# Editing a minibinder against a rhodanese domain-containing protein

The starting design is a 65-residue minibinder that lays three helices against a largely helical site on a rhodanese domain-containing protein from Cytophagia. Every structure and binding effect here is computed, not measured.

Target sequence: MQKNTFTDISLSEMQQLRSNTDTVVVDVRESWEFEEFNEGGINIPLADIRQKRDLLDPFQTIIVICTNGVRSKVAAMDYCRVPEWADKKILHVKGGIIESV

Starting design: HISLEEAKRRLIEAKDKFDEEFLENGGARIIEEGHDEVLQGFLNTAHEIFSRLYRRIIAIHRALQ

Co-folded model of the target and the binder:
């Protein structure tokens, strides 16, 4: 069985891909961070991602983002371990909203 | 002297550094090997710590108004 992995994409690539209805953007920052500024999508704080996995079941492609890519990398790694999601495309916005290097 | 906006930025940076240190010090292995309870414990603890710090920052700023 092929092991699922995630692929790094840019913020620009996220904006292009998100118009597809089978694609969801997940911002894993805290709610107070999301309220201050965001790039859209749904906000699922990192501590809640396992509890709220079912929200993502309908989507074939999951794009994960945070401020600078650190928290979203944790989420991407965790999503790649979900057995039922082996066929989903997991994408990670490297550098996050601020496009950190 | 620190504004509310600067205090929030520093808290964001601290949380990201905290999570980065987790990944570098065995956290990536914990995730890859599926130690789900350990990972969830870390995530819950980090959430509780930084939520408390956020509320303290807000309370201090309000008191200085």
């Amino acid at each position: 069985m092929q092991k699922n992995t995630f692929t790094d994409i840019s913020l620009s690539e996220m904006q292009q891909l998100r118009s597809n209805t089978d694609t969801v953007v997940v911002d894993v920052r805290e709610s107070w961070e999301f309220e201050e500024f965001n790039e859209g999508g749904i906000n699922i704080p990192l501590a809640d991602i396992r509890q709220k996995r079912d929200l993502l079941d309908p989507f074939q492609t999951i794009i994960v983002i945070c401020t600078n890519g650190v928290r979203s990398k944790v989420a991407a790694m965790d999503y790649c371990r979900v057995p039922e999601w082996a066929d989903k495309k997991i994408l990670h916005v490297k550098g996050g909203i601020i496009e950190s290097v | 002297h620190i504004s509310l906006e600067e205090a929030k930025r520093r808290l964001i940076e601290a949380k990201d550094k905290f999570d980065e240190e987790f990944l570098e010090n065995g956290g990536a292995r914990i995730i890859e090997e599926g130690h789900d309870e350990v990972l969830q414990g870390f995530l819950n603890t980090a959430h509780e710590i930084f939520s408390r710090l956020y509320r303290r920052i807000i309370a201090i700023h309000r008191a200085l108004q």

On the binder's first helix, K8, L11 and I12 gather around target W32, while K8 and D16 form salt bridges with target E36 and R71. The second helix meets target M77 and R81. The third runs past target L46, A47 and R50, then returns to W32 through binder Y54.

Each round edits the baseline, the best design so far, and is compared with it.

## Round 1: E21→D

E21→D comes out ahead in the prediction and enters the baseline. This first-helix side chain becomes shorter but keeps its charge. Neither version holds a steady contact with the target, so the interface does not explain the gain.

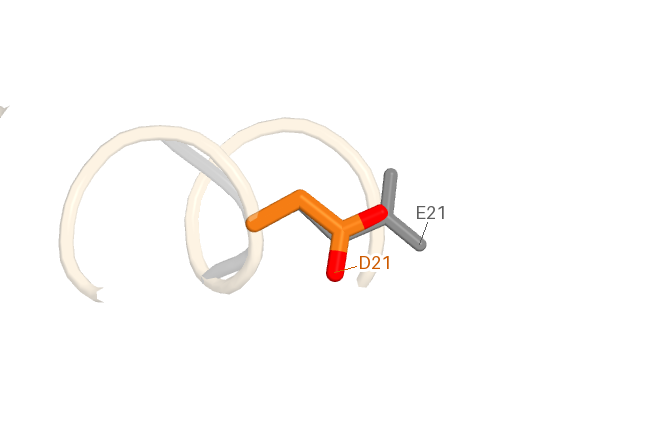
E21→D, with no target residue near enough to draw; close-ups show old side chains in gray, new ones in orange and target residues in blue. In every panel, a dashed line is a polar contact in that particular model; only those that persist from model to model count as bonds in the text.

## Round 2: D16→I

D16→I ranks worse and is dropped. The aspartate lies against target N68 and pairs with R71, whereas isoleucine touches T67 instead. Binder D19 picks up a salt bridge to R71, but K8 loses target W32. A hydrocarbon side chain may be a poor match for this polar spot.

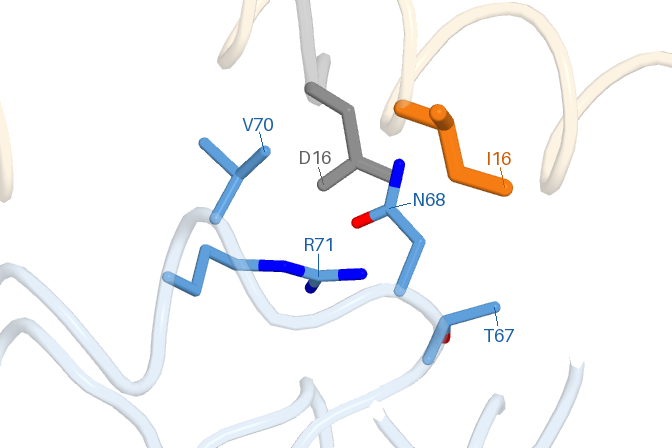
D16→I beside target T67, N68, V70 and R71.

## Round 3: K8→W + G34→W

K8→W + G34→W falls far behind in the prediction, with no reliable placement on the target. Tryptophan cannot replace the lysine's salt bridge to target E36, and it adds bulk where a loop glycine only grazed target R81. Either edit could be responsible.

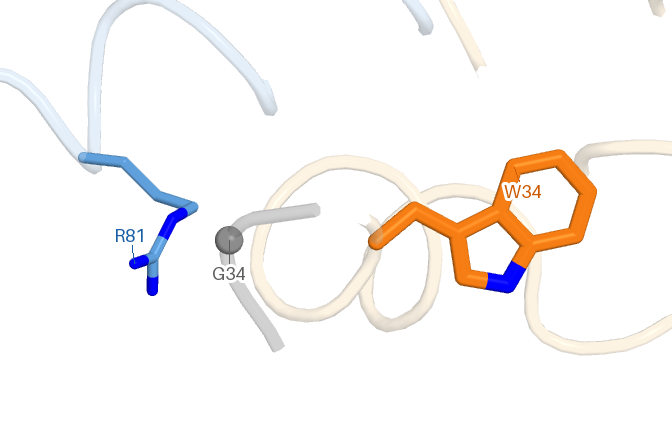
G34→W near target R81, with the variant laid onto the earlier pose.

## Round 4: K15→F + Y54→F

K15→F + Y54→F ranks far worse, and its binding mode is uncertain. Removing the lysine ends a like-charge encounter with target R71 but puts a nonpolar ring among charged residues. Binder Y54, against target W32, loses its hydroxyl. The two effects cannot be separated.

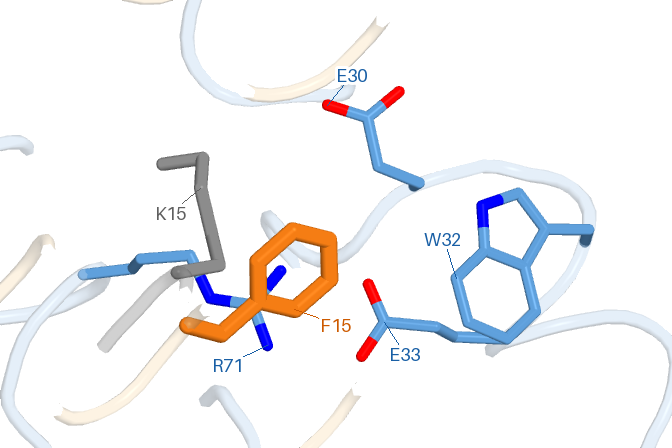
K15→F among target E30, W32, E33 and R71, with the variant laid onto the earlier pose.

## Round 5: A46→N

A46→N is predicted to bind more weakly. Neither residue at this third-helix position steadily touches the target. Binder K15 gains a salt bridge to target E30, while K8 loses W32. Asparagine favors helices less than alanine does, so the cost may arise within the binder.

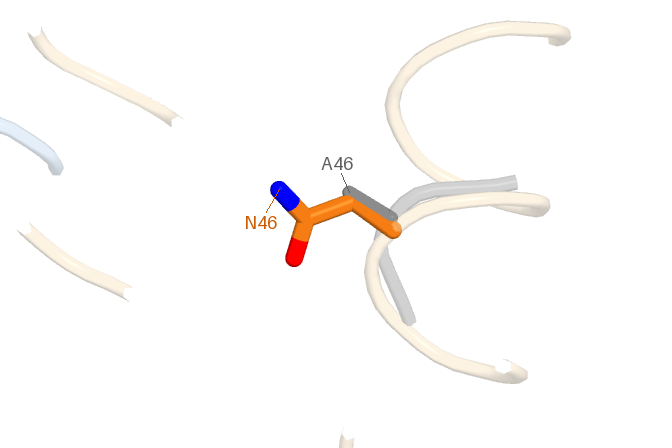
A46→N, with no target residue near enough to draw.

## Round 6: L43→F

With L43→F, the design ranks far worse and finds no dependable pose. The third-helix leucine nestles against target L46 and A47. Phenylalanine is also hydrophobic, but its larger, rigid ring probably does not fit there.

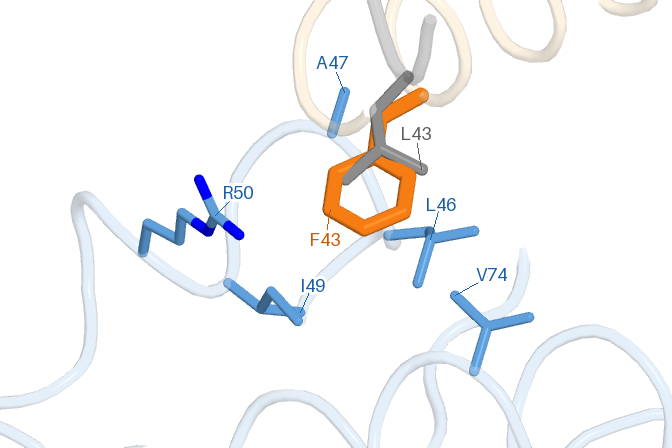
L43→F beside target L46, A47, I49, R50 and V74.

## Round 7: L23→Y + H47→K

L23→Y + H47→K comes out far behind in the prediction, and the pose shifts. Binder position 23 trades target V74 for V70 and K73. On the third helix, lysine keeps the histidine's contact with target A47 but loses its hydrogen bond to E30. Binder K8 and I12 both leave target W32, a loss that new contacts from binder F50 apparently cannot offset.

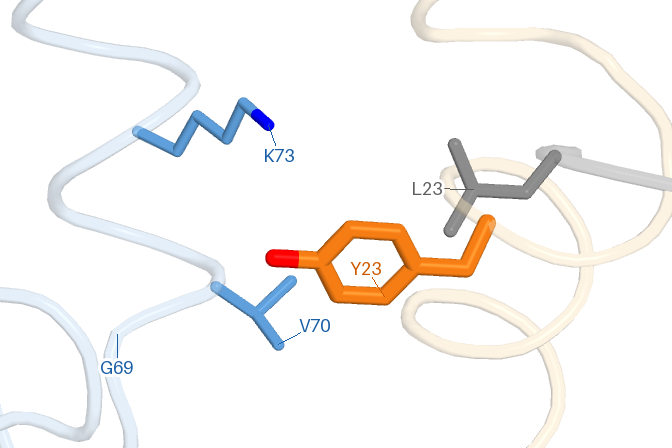
L23→Y near target G69, V70 and K73, with the old binder laid onto the new pose.

## Round 8: L23→M + Y54→H

L23→M + Y54→H ranks far worse, leaving no trustworthy model of the complex. A flexible chain replaces the branched leucine against target V74, and a smaller, more polar ring replaces the tyrosine against target W32. Either could loosen the packing.

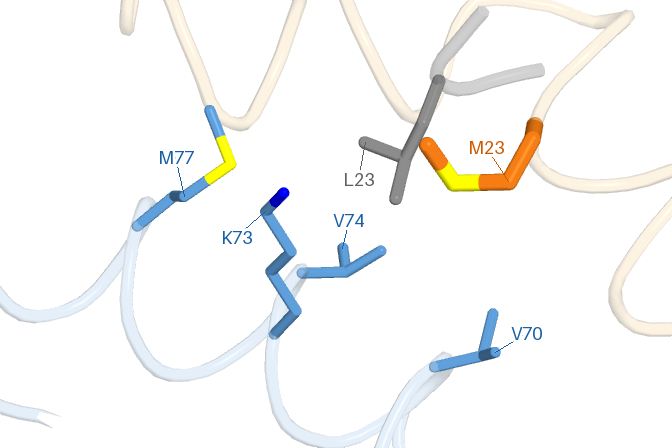
L23→M near target V70, K73, V74 and M77, with the variant laid onto the earlier pose.

## Round 9: L11→M + L39→T

L11→M + L39→T is predicted to bind far more weakly, with no convincing placement. In the baseline, these leucines rest against target W32 and D78 respectively. Methionine changes the first contact's shape and threonine shortens the second's reach, but their shares of the loss are unknown.

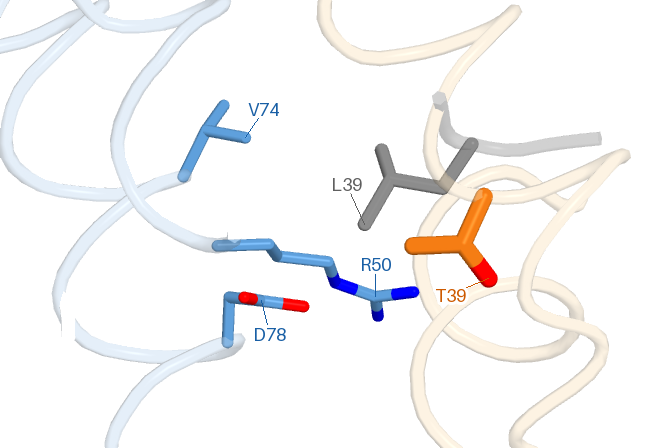
L39→T beside target R50, V74 and D78.

## Round 10: I12→M

I12→M ranks far worse on its own. Both side chains reach target W32 and E33, but methionine exchanges T67 for E36, and binder K8 loses W32. The compact, branched isoleucine seems to fit this corner in a way the longer chain cannot.

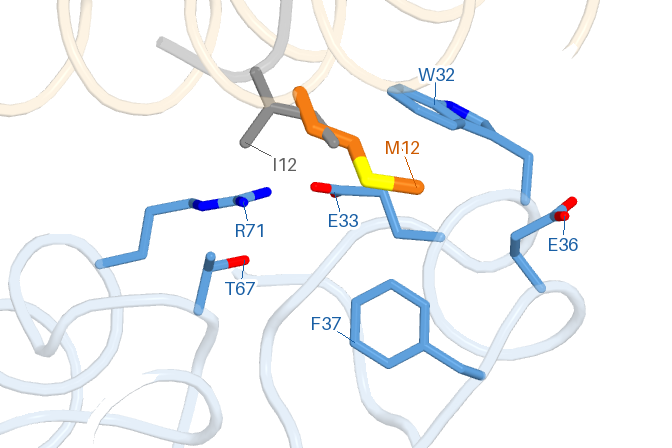
I12→M among target W32, E33, E36 and T67.

## Round 11: K8→Y + G34→W

K8→Y + G34→W lands far behind in the prediction, without a credible pose. Tyrosine also lacks the charge to pair with target E36. Because the loop tryptophan recurs from round 3, neither round isolates the lysine's importance. The baseline still carries only E21→D.

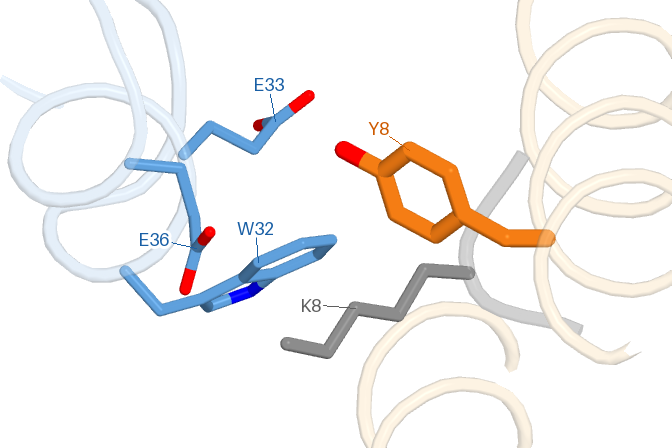
K8→Y beside target W32, E33 and E36.

## Round 12: K15→Q + N44→Q

K15→Q + N44→Q ranks better, and both edits are kept. Neutral glutamine replaces the positive charge beside target R71 and lightly touches E30, E33 and R71. Binder position 44 only brushes target A47 before and after. Reduced repulsion or glutamine's greater helix preference could contribute, but neither edit is tested alone here.

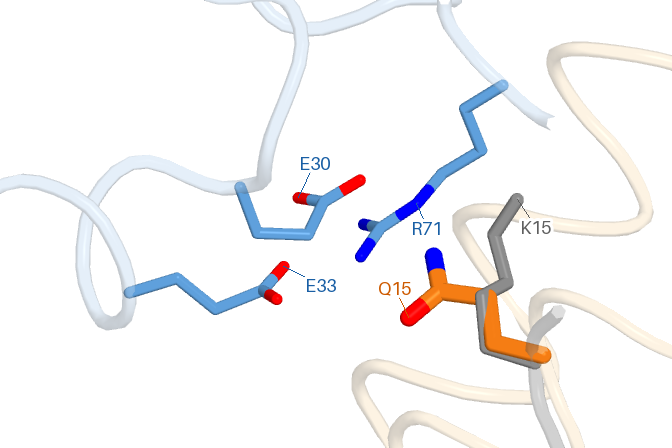
K15→Q among target E30, E33 and R71.

## Round 13: F18→Y + D19→V

F18→Y + D19→V is predicted to bind more tightly, and the pair joins the baseline. Binder position 18 has no steady target contact in either form. At 19, the aspartate's glancing contacts give way to valine seated against target V70 and R71, while binder Q15 gains a hydrogen bond to target E30. Better nonpolar packing is a plausible explanation, though the tyrosine may contribute.

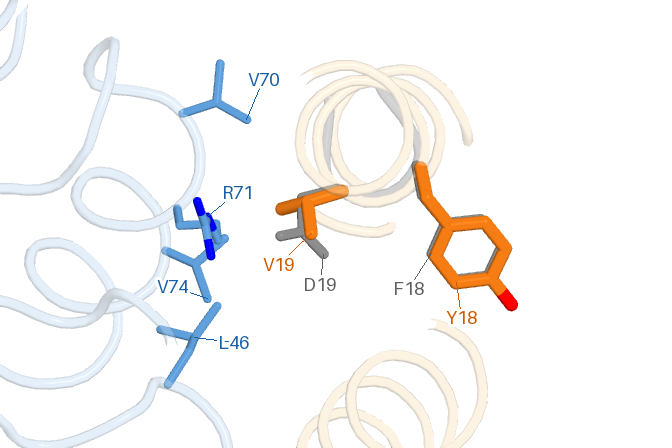
F18→Y + D19→V, with target L46, V70, R71 and V74.

## Round 14: E20→W + I31→E

E20→W + I31→E ranks far worse. Tryptophan makes fuller contact with target V70. On the second helix, however, glutamate gives up the isoleucine's contacts with target V74 and M77 and its backbone hydrogen bond to R81. Binder E32 also loses M77. Placing a charge at this hydrophobic patch is the likelier cause.

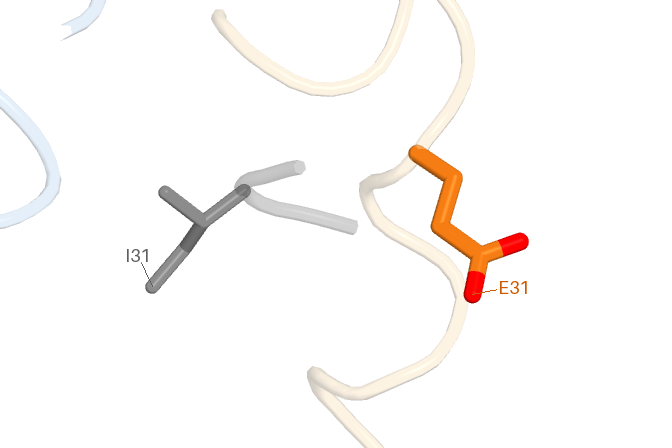
I31→E, with the old binder laid onto the new pose and no target residue near enough to draw.

## Round 15: Q15→K

Q15→K ranks about level, so glutamine stays. Its hydrogen bonds to target E30 and R71 give way to a salt bridge with E30 and a like-charge approach to R71. Attraction and repulsion may roughly cancel, which cautions against crediting round 12 to charge removal alone.

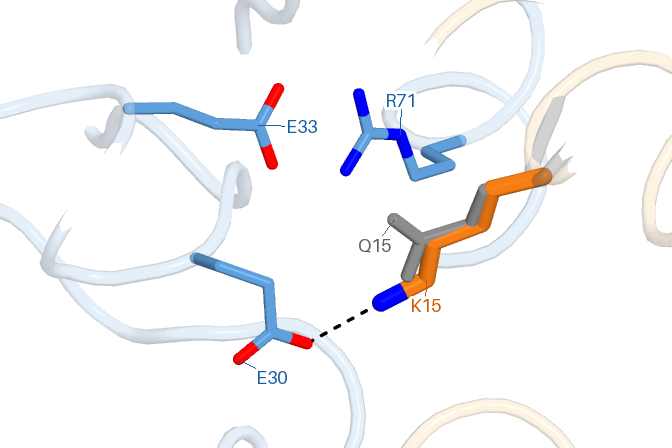
Q15→K among target E30, E33 and R71.

## Round 16: D16→Q + L43→V

D16→Q + L43→V leaves the prediction essentially unchanged and is not adopted. Glutamine touches target T67 and N68 without the salt bridge to R71, and valine preserves the contacts with target L46 and A47. Unless the edits offset each other, binder position 16 accepts a neutral polar residue and 43 a smaller aliphatic one.

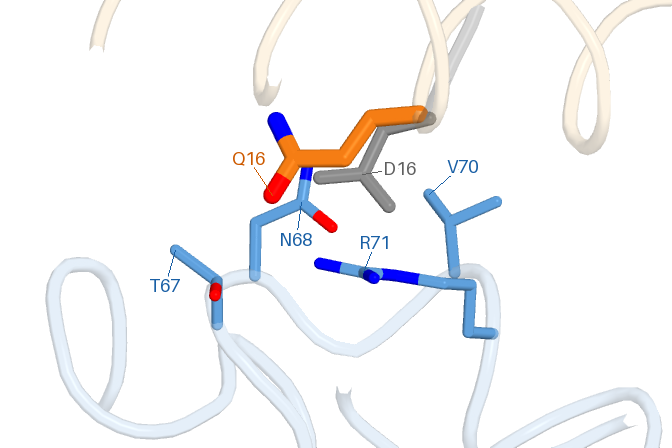
D16→Q beside target T67, N68, V70 and R71.

## Round 17: L39→S

L39→S roughly ties with the baseline, which keeps its leucine. Serine trades contact with target D78 for a hydrogen bond to R50, and binder D36 and Q40 also gain hydrogen bonds to R50. These polar contacts may compensate for the lost packing.

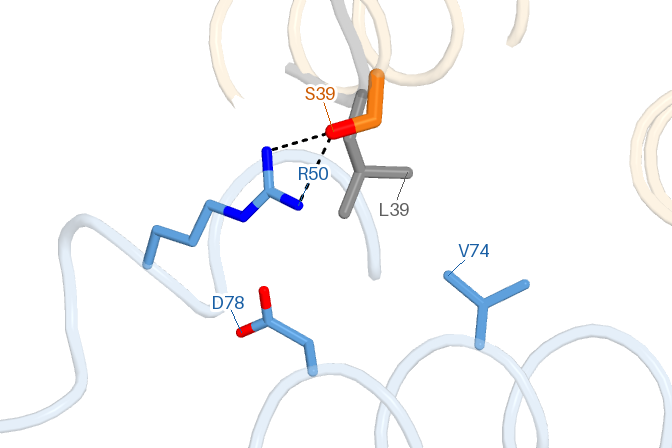
L39→S beside target R50, V74 and D78.

## Round 18: E20→K

E20→K ranks about the same and is not carried forward. Both side chains merely skim target V70, which may explain why reversing the charge matters so little.

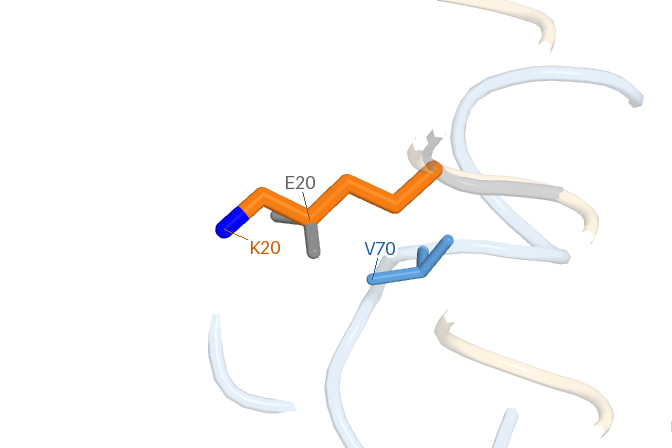
E20→K beside target V70.

## The final design

The best design overall comes from round 13 and carries K15→Q + F18→Y + D19→V + E21→D + N44→Q. It ranks far better than the start, and its interface is predicted with confidence.

Final design: HISLEEAKRRLIEAQDKYVEDFLENGGARIIEEGHDEVLQGFLQTAHEIFSRLYRRIIAIHRALQ

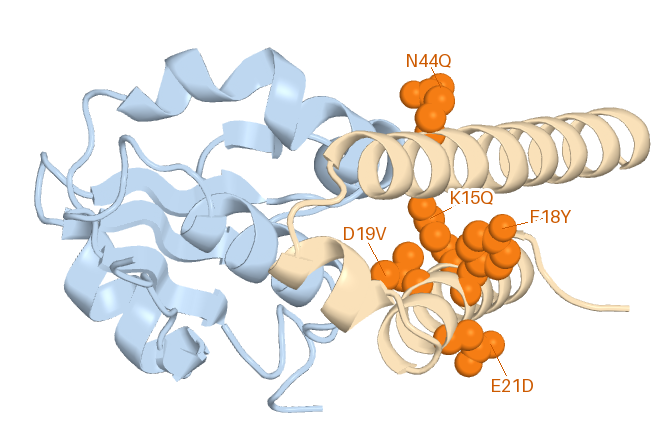
The final complex, with the target in pale blue, the binder in pale orange and side chains that differ from the start as orange spheres.

## What this target wants from a binder

The predictions favor surrounding target W32 with binder K8, I12 and Y54, with the lysine also paired to target E36. The clearest evidence is for branched isoleucine at 12, since the other two were changed only in paired edits.

Around target E30, N68 and R71, they favor polar residues: glutamine or lysine at binder position 15, aspartate or possibly glutamine at 16, and the existing histidine at 47. Along target V70, V74 and M77, the best design uses aliphatic V19, L23 and I31. Against target L46 and A47, position 43 suits leucine and appears to accept valine. Position 39 can be leucine or serine, and 20 tolerates either charge.

The changes to avoid, according to the predictions, are methionine at binder position 12, isoleucine at 16, phenylalanine at 43, asparagine at 46 and probably an acid at 31. Every variant that introduced an aromatic ring at a target-facing position previously lacking one ranked far worse, so side chains of modest size are the favored choice for new contacts.